Designing a minibinder against a TetR family regulator from Euzebya

The target is a transcriptional regulator of the TetR family from Euzebya, and the sequence used here may cover only one domain of the protein. Its binding site is mostly helical, with a nonpolar patch flanked by charged side chains, many of them acidic. The binder is a 94-residue minibinder. All structures and binding effects described here are predicted by computation rather than measured.

Target sequence: MTESTRTAAPLTKDTIVDAALVIVERETMEALSMRRVARELGRAPMSLYRHVGDIDELTELVMARLIADVNPIDHAEDWRRTLRDAAVQVRRVFVRYPGIVEVAMASGIRTDTMLQVLNTIMGAFLTAGLTPEQAVQAHRVLFSTILGDTLMQRSADEVLGATPEAQRTFMDQLTSAADERFPNLRAVAGVWPDVDGDQVFAFAIDRVLDGIAALAAEG

Starting binder sequence: GFDDENPNKMSVEELLERTDELLRAVEKAARESKSPGNLAHYRFIKQMYDRFKAFAEANPELAGNPLVLEIGRFFFRLVRTALRFLERDARRAQ

Folding the sequences together gives this model.
């Protein structure tokens, strides 16, 4: 449909949530308000209240949408695939929508939807052969890995800055440290700029899963 | 109200001070909810935050470090949002 002003989709909770996600992805969770969503949709703010009572309800609907998107498919005996898919999807949401990780953690285990996701993840750990205590420990390691990656990604933009000059300065410092007095830095200097955050995350998750497999084999 | 403090413009010291205030409000709201789950969730958040706070206070020269700032912003947002949820739930229970 190419004529948005004449054939705008009916106003529903889903279309309101879609607009909210555009705002959060483009800016951050702090930019979200009923007036801002109405502006995004080209609608009067009063018309939104027929579908969503306030910003708190909108936040709940946004979270429900994102939890549904990351709800891991239970691959049954393939516990490794279940956990890897879950980690990748959660990380994608946290990176794509600034501020969402804080909302997710603030929610805790307050909804059946969040309990469902956690139950599937725990099922994967138990299928791997972990004891219940080990499954809780593994969950915390996996979560800490995802959270740490998310915060590192957000801070990296400030360190590297928005300018090519800031990026060059960092690389010059690393290259300078690669002289003959520092042979281990010299050995890795050539590849340091080529390793990106997505590669590091995938590497980290696979190492966590390797450790789970090894732990299960011991018990 | 409508005034949402912008954590991106706050120093680590300001983030810690405001997060301390908000976390005390979260504790009060969690206790008033009479929900063991809410209180356990508060304790989980507080445990993580206290470790970061101790690190930041012990290392004030790192206040300008982008990762330290991002962790401070994370805790401020987390605690502010947790308080909003508890206040919403309290309104709905009335």
């Amino acid at each position: 449909m190419t004529e948005s002003t004449r054939t705008a989709a009916p106003l529903t909770k889903d279309t309101i949530v879609d607009a909210a996600l555009v705002i959060v992805e483009r800016e951050t969770m702090e930019a979200l308000s009923m007036r801002r969503v109405a502006r995004e949709l080209g609608r009067a703010p009063m018309s939104l209240y027929r579908h969503v009572g306030d910003i708190d309800e909108l936040t709940e609907l946004v979270m429900a949408r994102l939890i549904a998107d990351v709800n891991p498919i239970d691959h049954a005996e393939d516990w490794r695939r279940t956990l890897r898919d879950a980690a990748v999807q959660v990380r994608r949401v946290f990176v794509r929508y600034p501020g969402i990780v804080e909302v997710a953690m603030a929610s805790g285990i307050r909804t059946d939807t969040m309990l469902q996701v956690l139950n599937t993840i725990m099922g994967a750990f138990l299928t791997a052969g972990l004891t219940p205590e080990q499954a809780v420990q593994a969950h915390r390691v996996l979560f800490s890995t995802i959270l740490g990656d998310t915060l590192m990604q957000r801070s990296a933009d400030e360190v590297l800055g928005a300018t090519p000059e800031a990026q060059r300065t960092f690389m010059d410092q690393l290259t300078s440290a690669a002289d003959e007095r520092f042979p281990n830095l010299r050995a890795v200097a050539g590849v340091w700029p080529d390793v990106d955050g997505d590669q590091v995350f995938a590497f980290a998750i696979d190492r966590v899963l390797d450790g789970i497999a090894a732990l299960a084999a011991e018990g | 109200g409508f005034d949402d403090e912008n954590p991106n413009k706050m120093s680590v010291e300001e983030l810690l001070e405001r997060t301390d205030e908000l976390l005390r409000a979260v504790e009060k709201a969690a206790r008033e909810s009479k929900s063991p789950g809410n209180l356990a969730h508060y304790r989980f958040i507080k445990q993580m935050y206290d470790r970061f706070k101790a690190f930041a206070e012990a290392n004030p020269e790192l206040a300008g470090n982008p990762l330290v700032l991002e962790i401070g912003r994370f805790f401020f947002r987390l605690v502010r949002t947790a308080l909003r949820f508890l206040e919403r739930d309290a309104r709905r229970a009335q």

The starting design lays its third helix across the site. Binder residues F74, L78, T81, A82 and F85 cover a patch that includes target V103, M105, A106, L147 and L151, while a series of binder arginines pairs with target E30, D56, E60 and E158. The second helix contributes H41 and M48. Each step mutates the template, meaning the best design so far, and is judged against it.

The first step, F44M, is predicted to leave the stability of the complex about the same. Binder F44, on the second helix, only grazes target M105, and the methionine makes no persistent contact with the target. So marginal an interaction apparently costs little to give up. The template keeps F44.

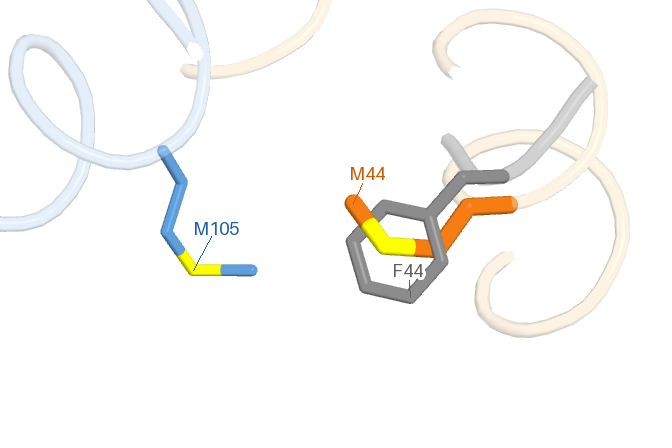
The F44M mutation near target M105, with the old side chain in gray, the new one in orange and target residues in blue. In every panel, a dashed line is a polar contact in that particular model; only those that persist from model to model count as bonds in the text.

The next step, L67A+L78N, is predicted to destabilize the complex greatly. In the template, these third-helix leucines make nonpolar contacts, L67 with target M152 and L78 with target M105 and A106. The mutant has no reliably modelled binding arrangement, so its contacts cannot be described. Alanine removes much of a hydrophobic side chain, and asparagine brings an amide that is costly to bury without hydrogen-bonding partners. Either could be responsible, and both leucines stay.

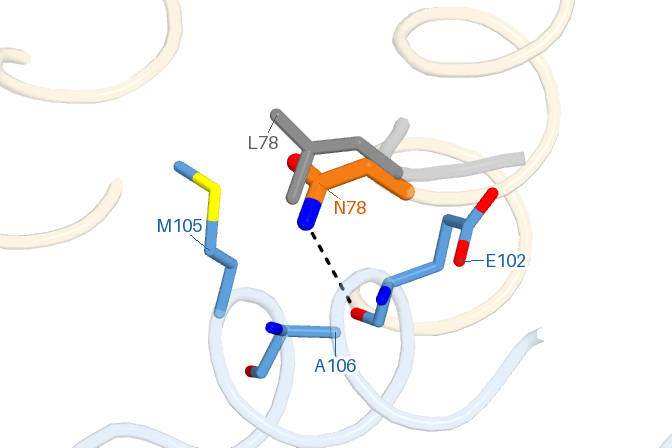
The L78N mutation, shown with target E102, M105 and A106.

H41N, on the second helix, is expected to help. The histidine hydrogen-bonds to the backbone of target M105 and rests against target A106 and G108. The asparagine gives up that packing but hydrogen-bonds to the backbone of both M105 and A106. These residues lie near the end of a target helix, where backbone groups often lack partners, and a small amide may satisfy them better than a ring does. The predicted gain comes despite the loss of a salt bridge between binder R91 and target D56. N41 enters the template.

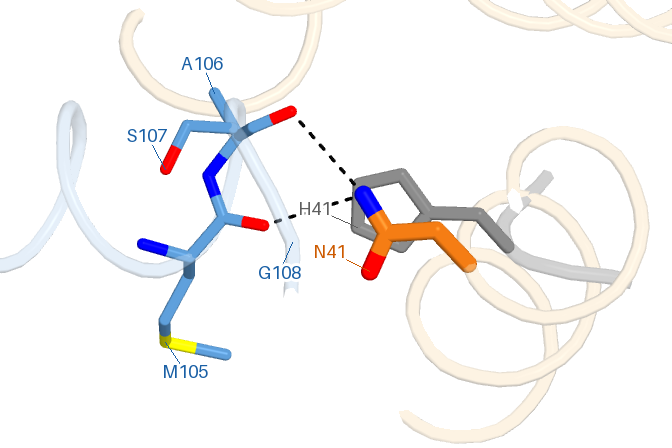
The H41N mutation beside target M105, A106, S107 and G108.

With R84A, the complex is predicted to be strongly destabilized. Binder R84, on the third helix, lies against target D56 and forms a salt bridge with it, whereas alanine has neither the reach nor the charge to do so. This single mutation shows that the arginine matters. It may matter all the more because R91 no longer pairs with the same aspartate. R84 is retained.

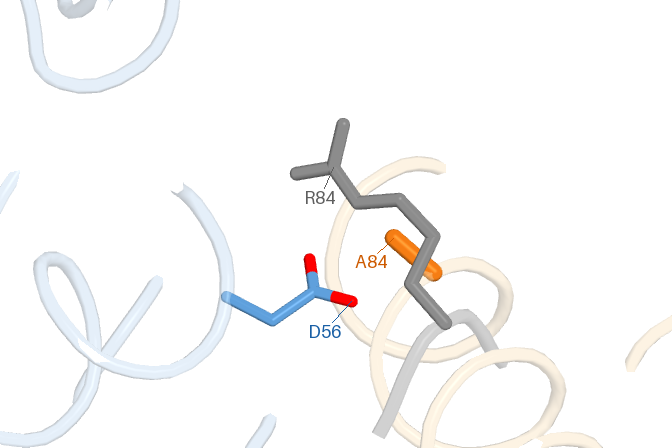
The R84A mutation opposite target D56.

The pair K34G+T81Y is predicted to stabilize the complex. Position 34 is in a binder loop and has no lasting target contact as either lysine or glycine. Position 81 faces the site from the third helix, where threonine touches target V103 and A106 and tyrosine instead lies against target E102 and V103. The broad ring plausibly covers this surface better, although the glycine could also contribute by easing the loop's conformation. The two effects cannot be separated, and both mutations are carried forward.

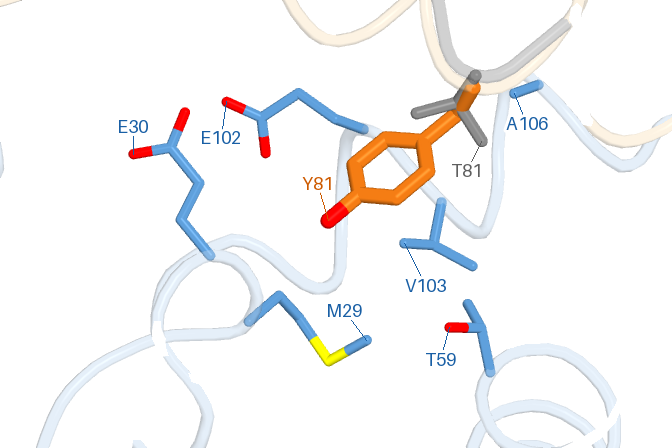
The T81Y mutation among target M29, E30, T59, E102, V103 and A106.

Y49F is expected neither to help nor to hurt appreciably. It removes a hydroxyl from a second-helix side chain that does not engage the target in either form. The template remains as it was.

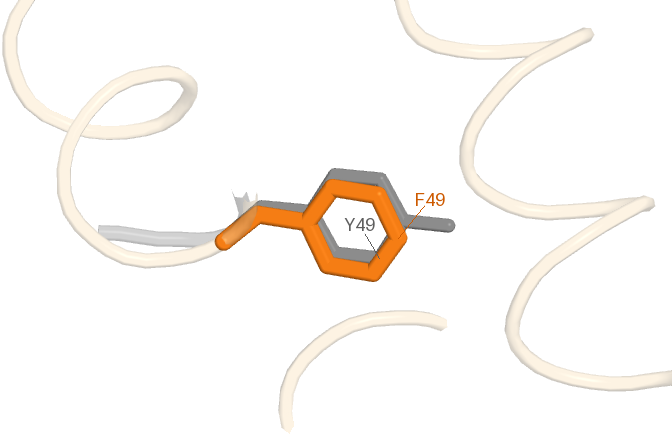
The Y49F mutation, with no target residue close enough to be drawn.

The combination L67W+F74M+R77H+R88E is expected to hurt severely. All of these positions are on the third helix. Before mutation, binder L67 meets target M152, and F74 sits among target V101, E102, M105, L147 and L151. Binder R77 forms a salt bridge with target E30, and R88 pairs with target D54 and E60. Afterward, the binder cannot be placed on the target with any certainty. Glutamate at 88 would bring a negative charge to an acidic surface, histidine at 77 is shorter and mostly uncharged, and the other mutations reshape nonpolar contacts. None can be singled out, and none is kept.

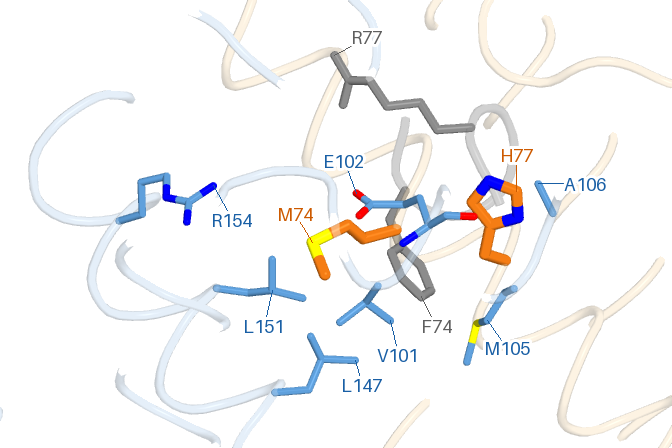
The F74M and R77H mutations with target V101, E102, M105, A106, L147, L151 and R154.

For R43E+Y49F, the predicted stability is essentially unchanged. Neither second-helix position holds a contact with the target before or after mutation. A charge reversal thus appears tolerable at position 43, away from the target's surface, but the pair offers no advantage and is not adopted.

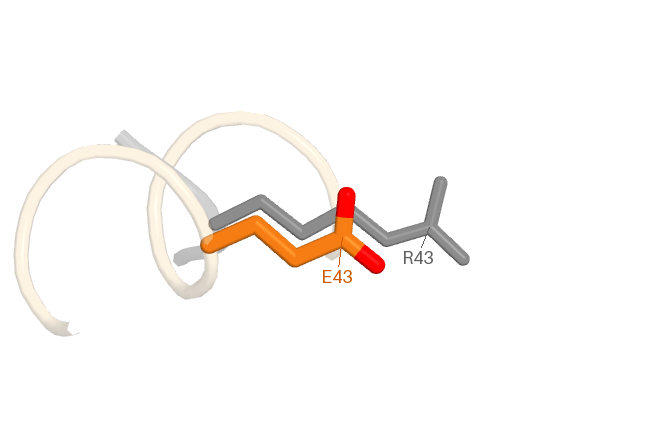
The R43E mutation, with no target residue near enough to appear.

E13A+E14Q+S33T+R51S is predicted to stabilize the complex. Positions 13, 14 and 33 lie on the binder's first helix and position 51 on its second, and none has a sustained target contact in either design. The contacts therefore do not explain the gain. An effect on the binder's own fold, or its slightly more positive net charge, is possible but unproven. The whole set joins the template.

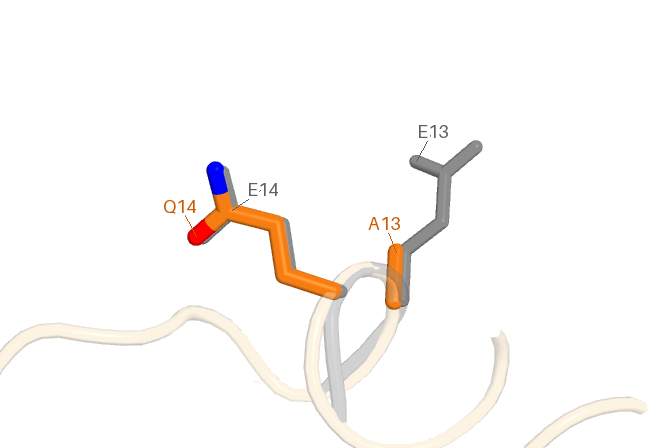
The E13A and E14Q mutations, with no target residue within drawing range.

V12Q+R24A is expected to make little difference. Both mutations are on the first helix, and old and new side chains alike stay clear of the target. The template keeps V12 and R24.

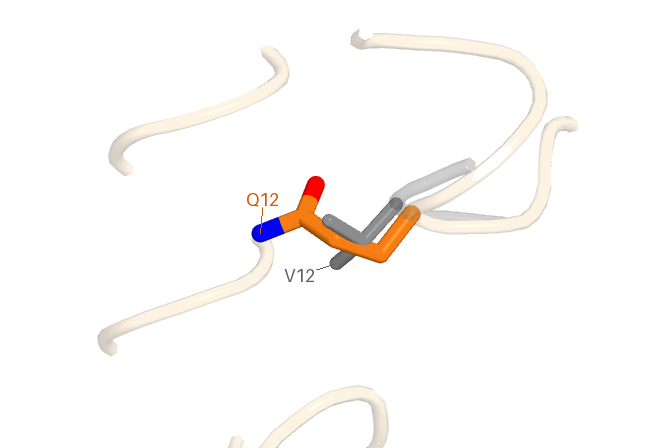
The V12Q mutation, with no target residue close enough to show.

The step F44D+R84I is predicted to destabilize the complex by a wide margin. In the current template, binder F44 rests on target M105, and R84 lies against target D56, though no longer in a clear salt bridge. Both contacts disappear, and binder R88 also loses its packing against target E57. The earlier result with R84A makes position 84 a likely contributor, since isoleucine, like alanine, is a poor partner for an aspartate. Placing a charge beside a methionine through F44D may add to the cost. Both mutations are discarded.

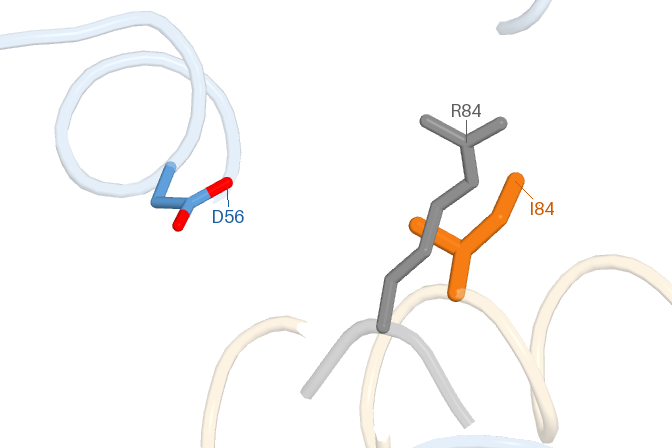
The R84I mutation facing target D56.

S11T is predicted to be roughly neutral. It adds a methyl group in the loop before the binder's first helix, where neither serine nor threonine engages the target. S11 stays.

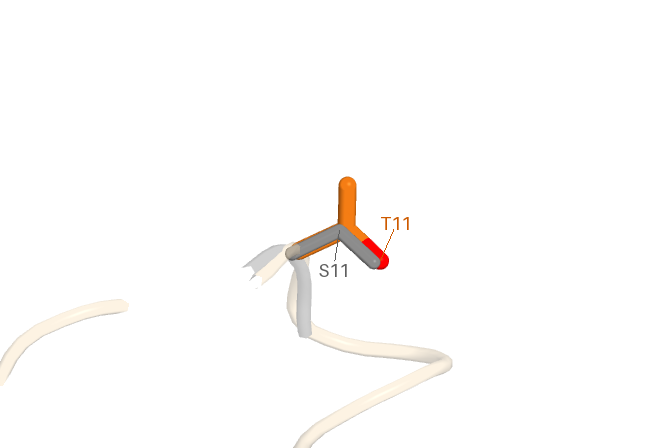
The S11T mutation, with no target residue nearby to draw.

F44Q+I71V is expected to leave the complex about as stable as before. Glutamine gives up the contact between binder F44 and target M105, while position 71, on the third helix, only brushes target L151 as either isoleucine or valine. Together with F44M, this suggests that the ring at 44 is dispensable and that its loss alone does not account for the outcome of F44D+R84I. The template is unchanged.

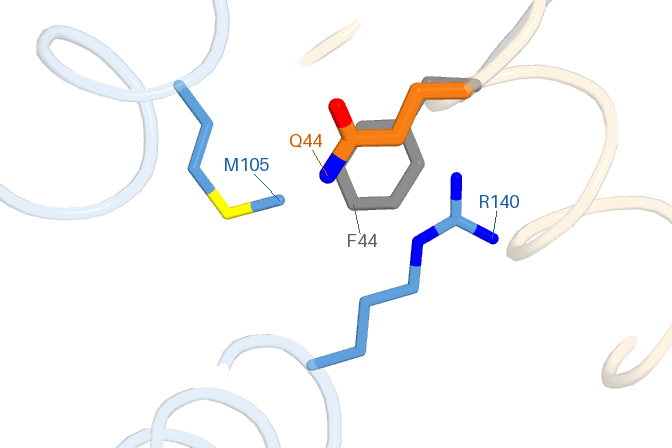
The F44Q mutation with target M105 and R140.

E70L+F74Y+R77K+Y81Q, all on the third helix, is expected to hurt substantially. Leucine at 70 still touches target R154 and S155 but cannot keep the salt bridge to R154. Tyrosine at 74 retains target E102, L147 and L151 while losing V101 and M105, perhaps because its hydroxyl fits poorly in nonpolar surroundings. Lysine at 77 preserves the salt bridge to target E30 but leaves E102, and glutamine at 81 trades target E102 and V103 for A106.

Other binder residues are affected too. R73 and R80 lose their salt bridges to target E158 and E30, respectively, and P7 no longer touches target E30. Such widespread losses suggest a shift in how the binder sits, which cannot be traced to one mutation. The set is dropped.

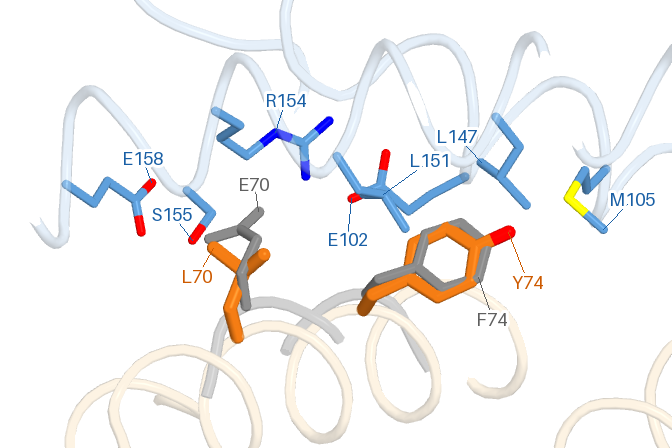
The F74Y and E70L mutations with target E102, M105, L147, L151, R154, S155 and E158.

P66L+L67H+F74S+R88Q is predicted to destabilize the complex sharply. At the start of the third helix, leucine at 66 keeps the contacts with target E158 and V159. Histidine at 67 stays against target M152 and S155, adding a hydrogen bond to S155 and a contact with target A156. Serine at 74 hydrogen-bonds to target E102 and still touches L151, but abandons V101, M105 and L147. Glutamine at 88 keeps only target D56, losing the salt bridges to target D54, E57 and E60.

Elsewhere, binder N41 loses its hydrogen bond to target M105, binder F85 leaves target T59, and binder P7 leaves target E30. The new hydrogen bonds probably cannot repay the lost nonpolar burial and charge pairing, though the individual costs are unknown. These mutations are not kept.

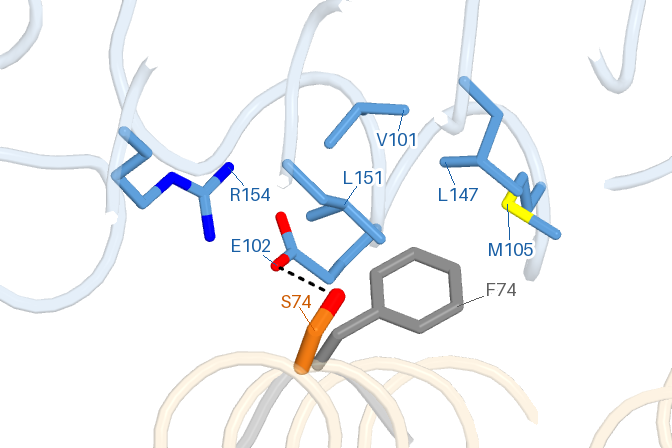
The F74S mutation among target V101, E102, M105, L147, L151 and R154.

The best design overall is the template established by E13A+E14Q+S33T+R51S, which also carries H41N and K34G+T81Y. It is predicted to form a far more stable complex than the starting design, and its interface is modelled with confidence.

Final binder sequence: GFDDENPNKMSVAQLLERTDELLRAVEKAARETGSPGNLANYRFIKQMYDSFKAFAEANPELAGNPLVLEIGRFFFRLVRYALRFLERDARRAQ

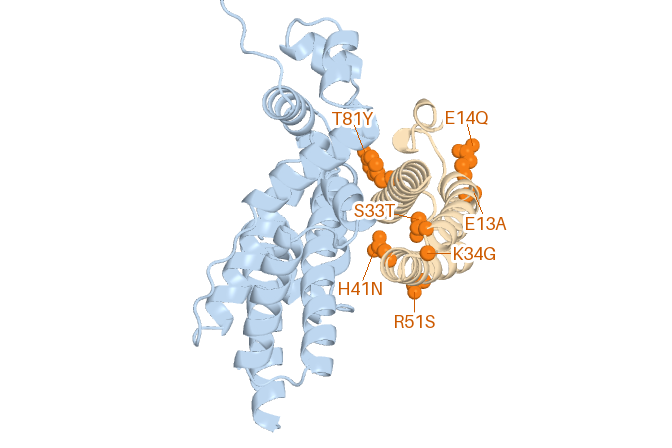
The final complex, with the target in pale blue, the binder in pale orange and side chains that differ from the start as orange spheres.

The predictions favor a binder helix with a hydrophobic center and charged flanks. Binder F74, L78, A82 and F85 cover the patch around target M105 and A106, with L67 reaching target M152. A tyrosine at binder position 81 suits target E102 and V103, although it was introduced together with K34G. On the second helix, the small amide of N41 is favored for hydrogen bonding to the backbone of target M105 and A106.

Around this center, the predictions favor long, positive side chains facing the target's acidic residues. Binder R84, beside target D56, has the most direct support. Binder R88 serves target D54, E57 and E60, R77 and R80 serve target E30, and R73 serves target E158. Where the target is positive, binder E70 and D89 pair with its R154 and R110. Binder position 44 tolerates methionine or glutamine, and mutations away from the interface are mostly neutral, with one unexplained gain. The changes to avoid are a short nonpolar residue at 84 and, on the evidence of combined mutations only, polar or smaller replacements at 67, 74 and 78 and the loss of positive charge at 88.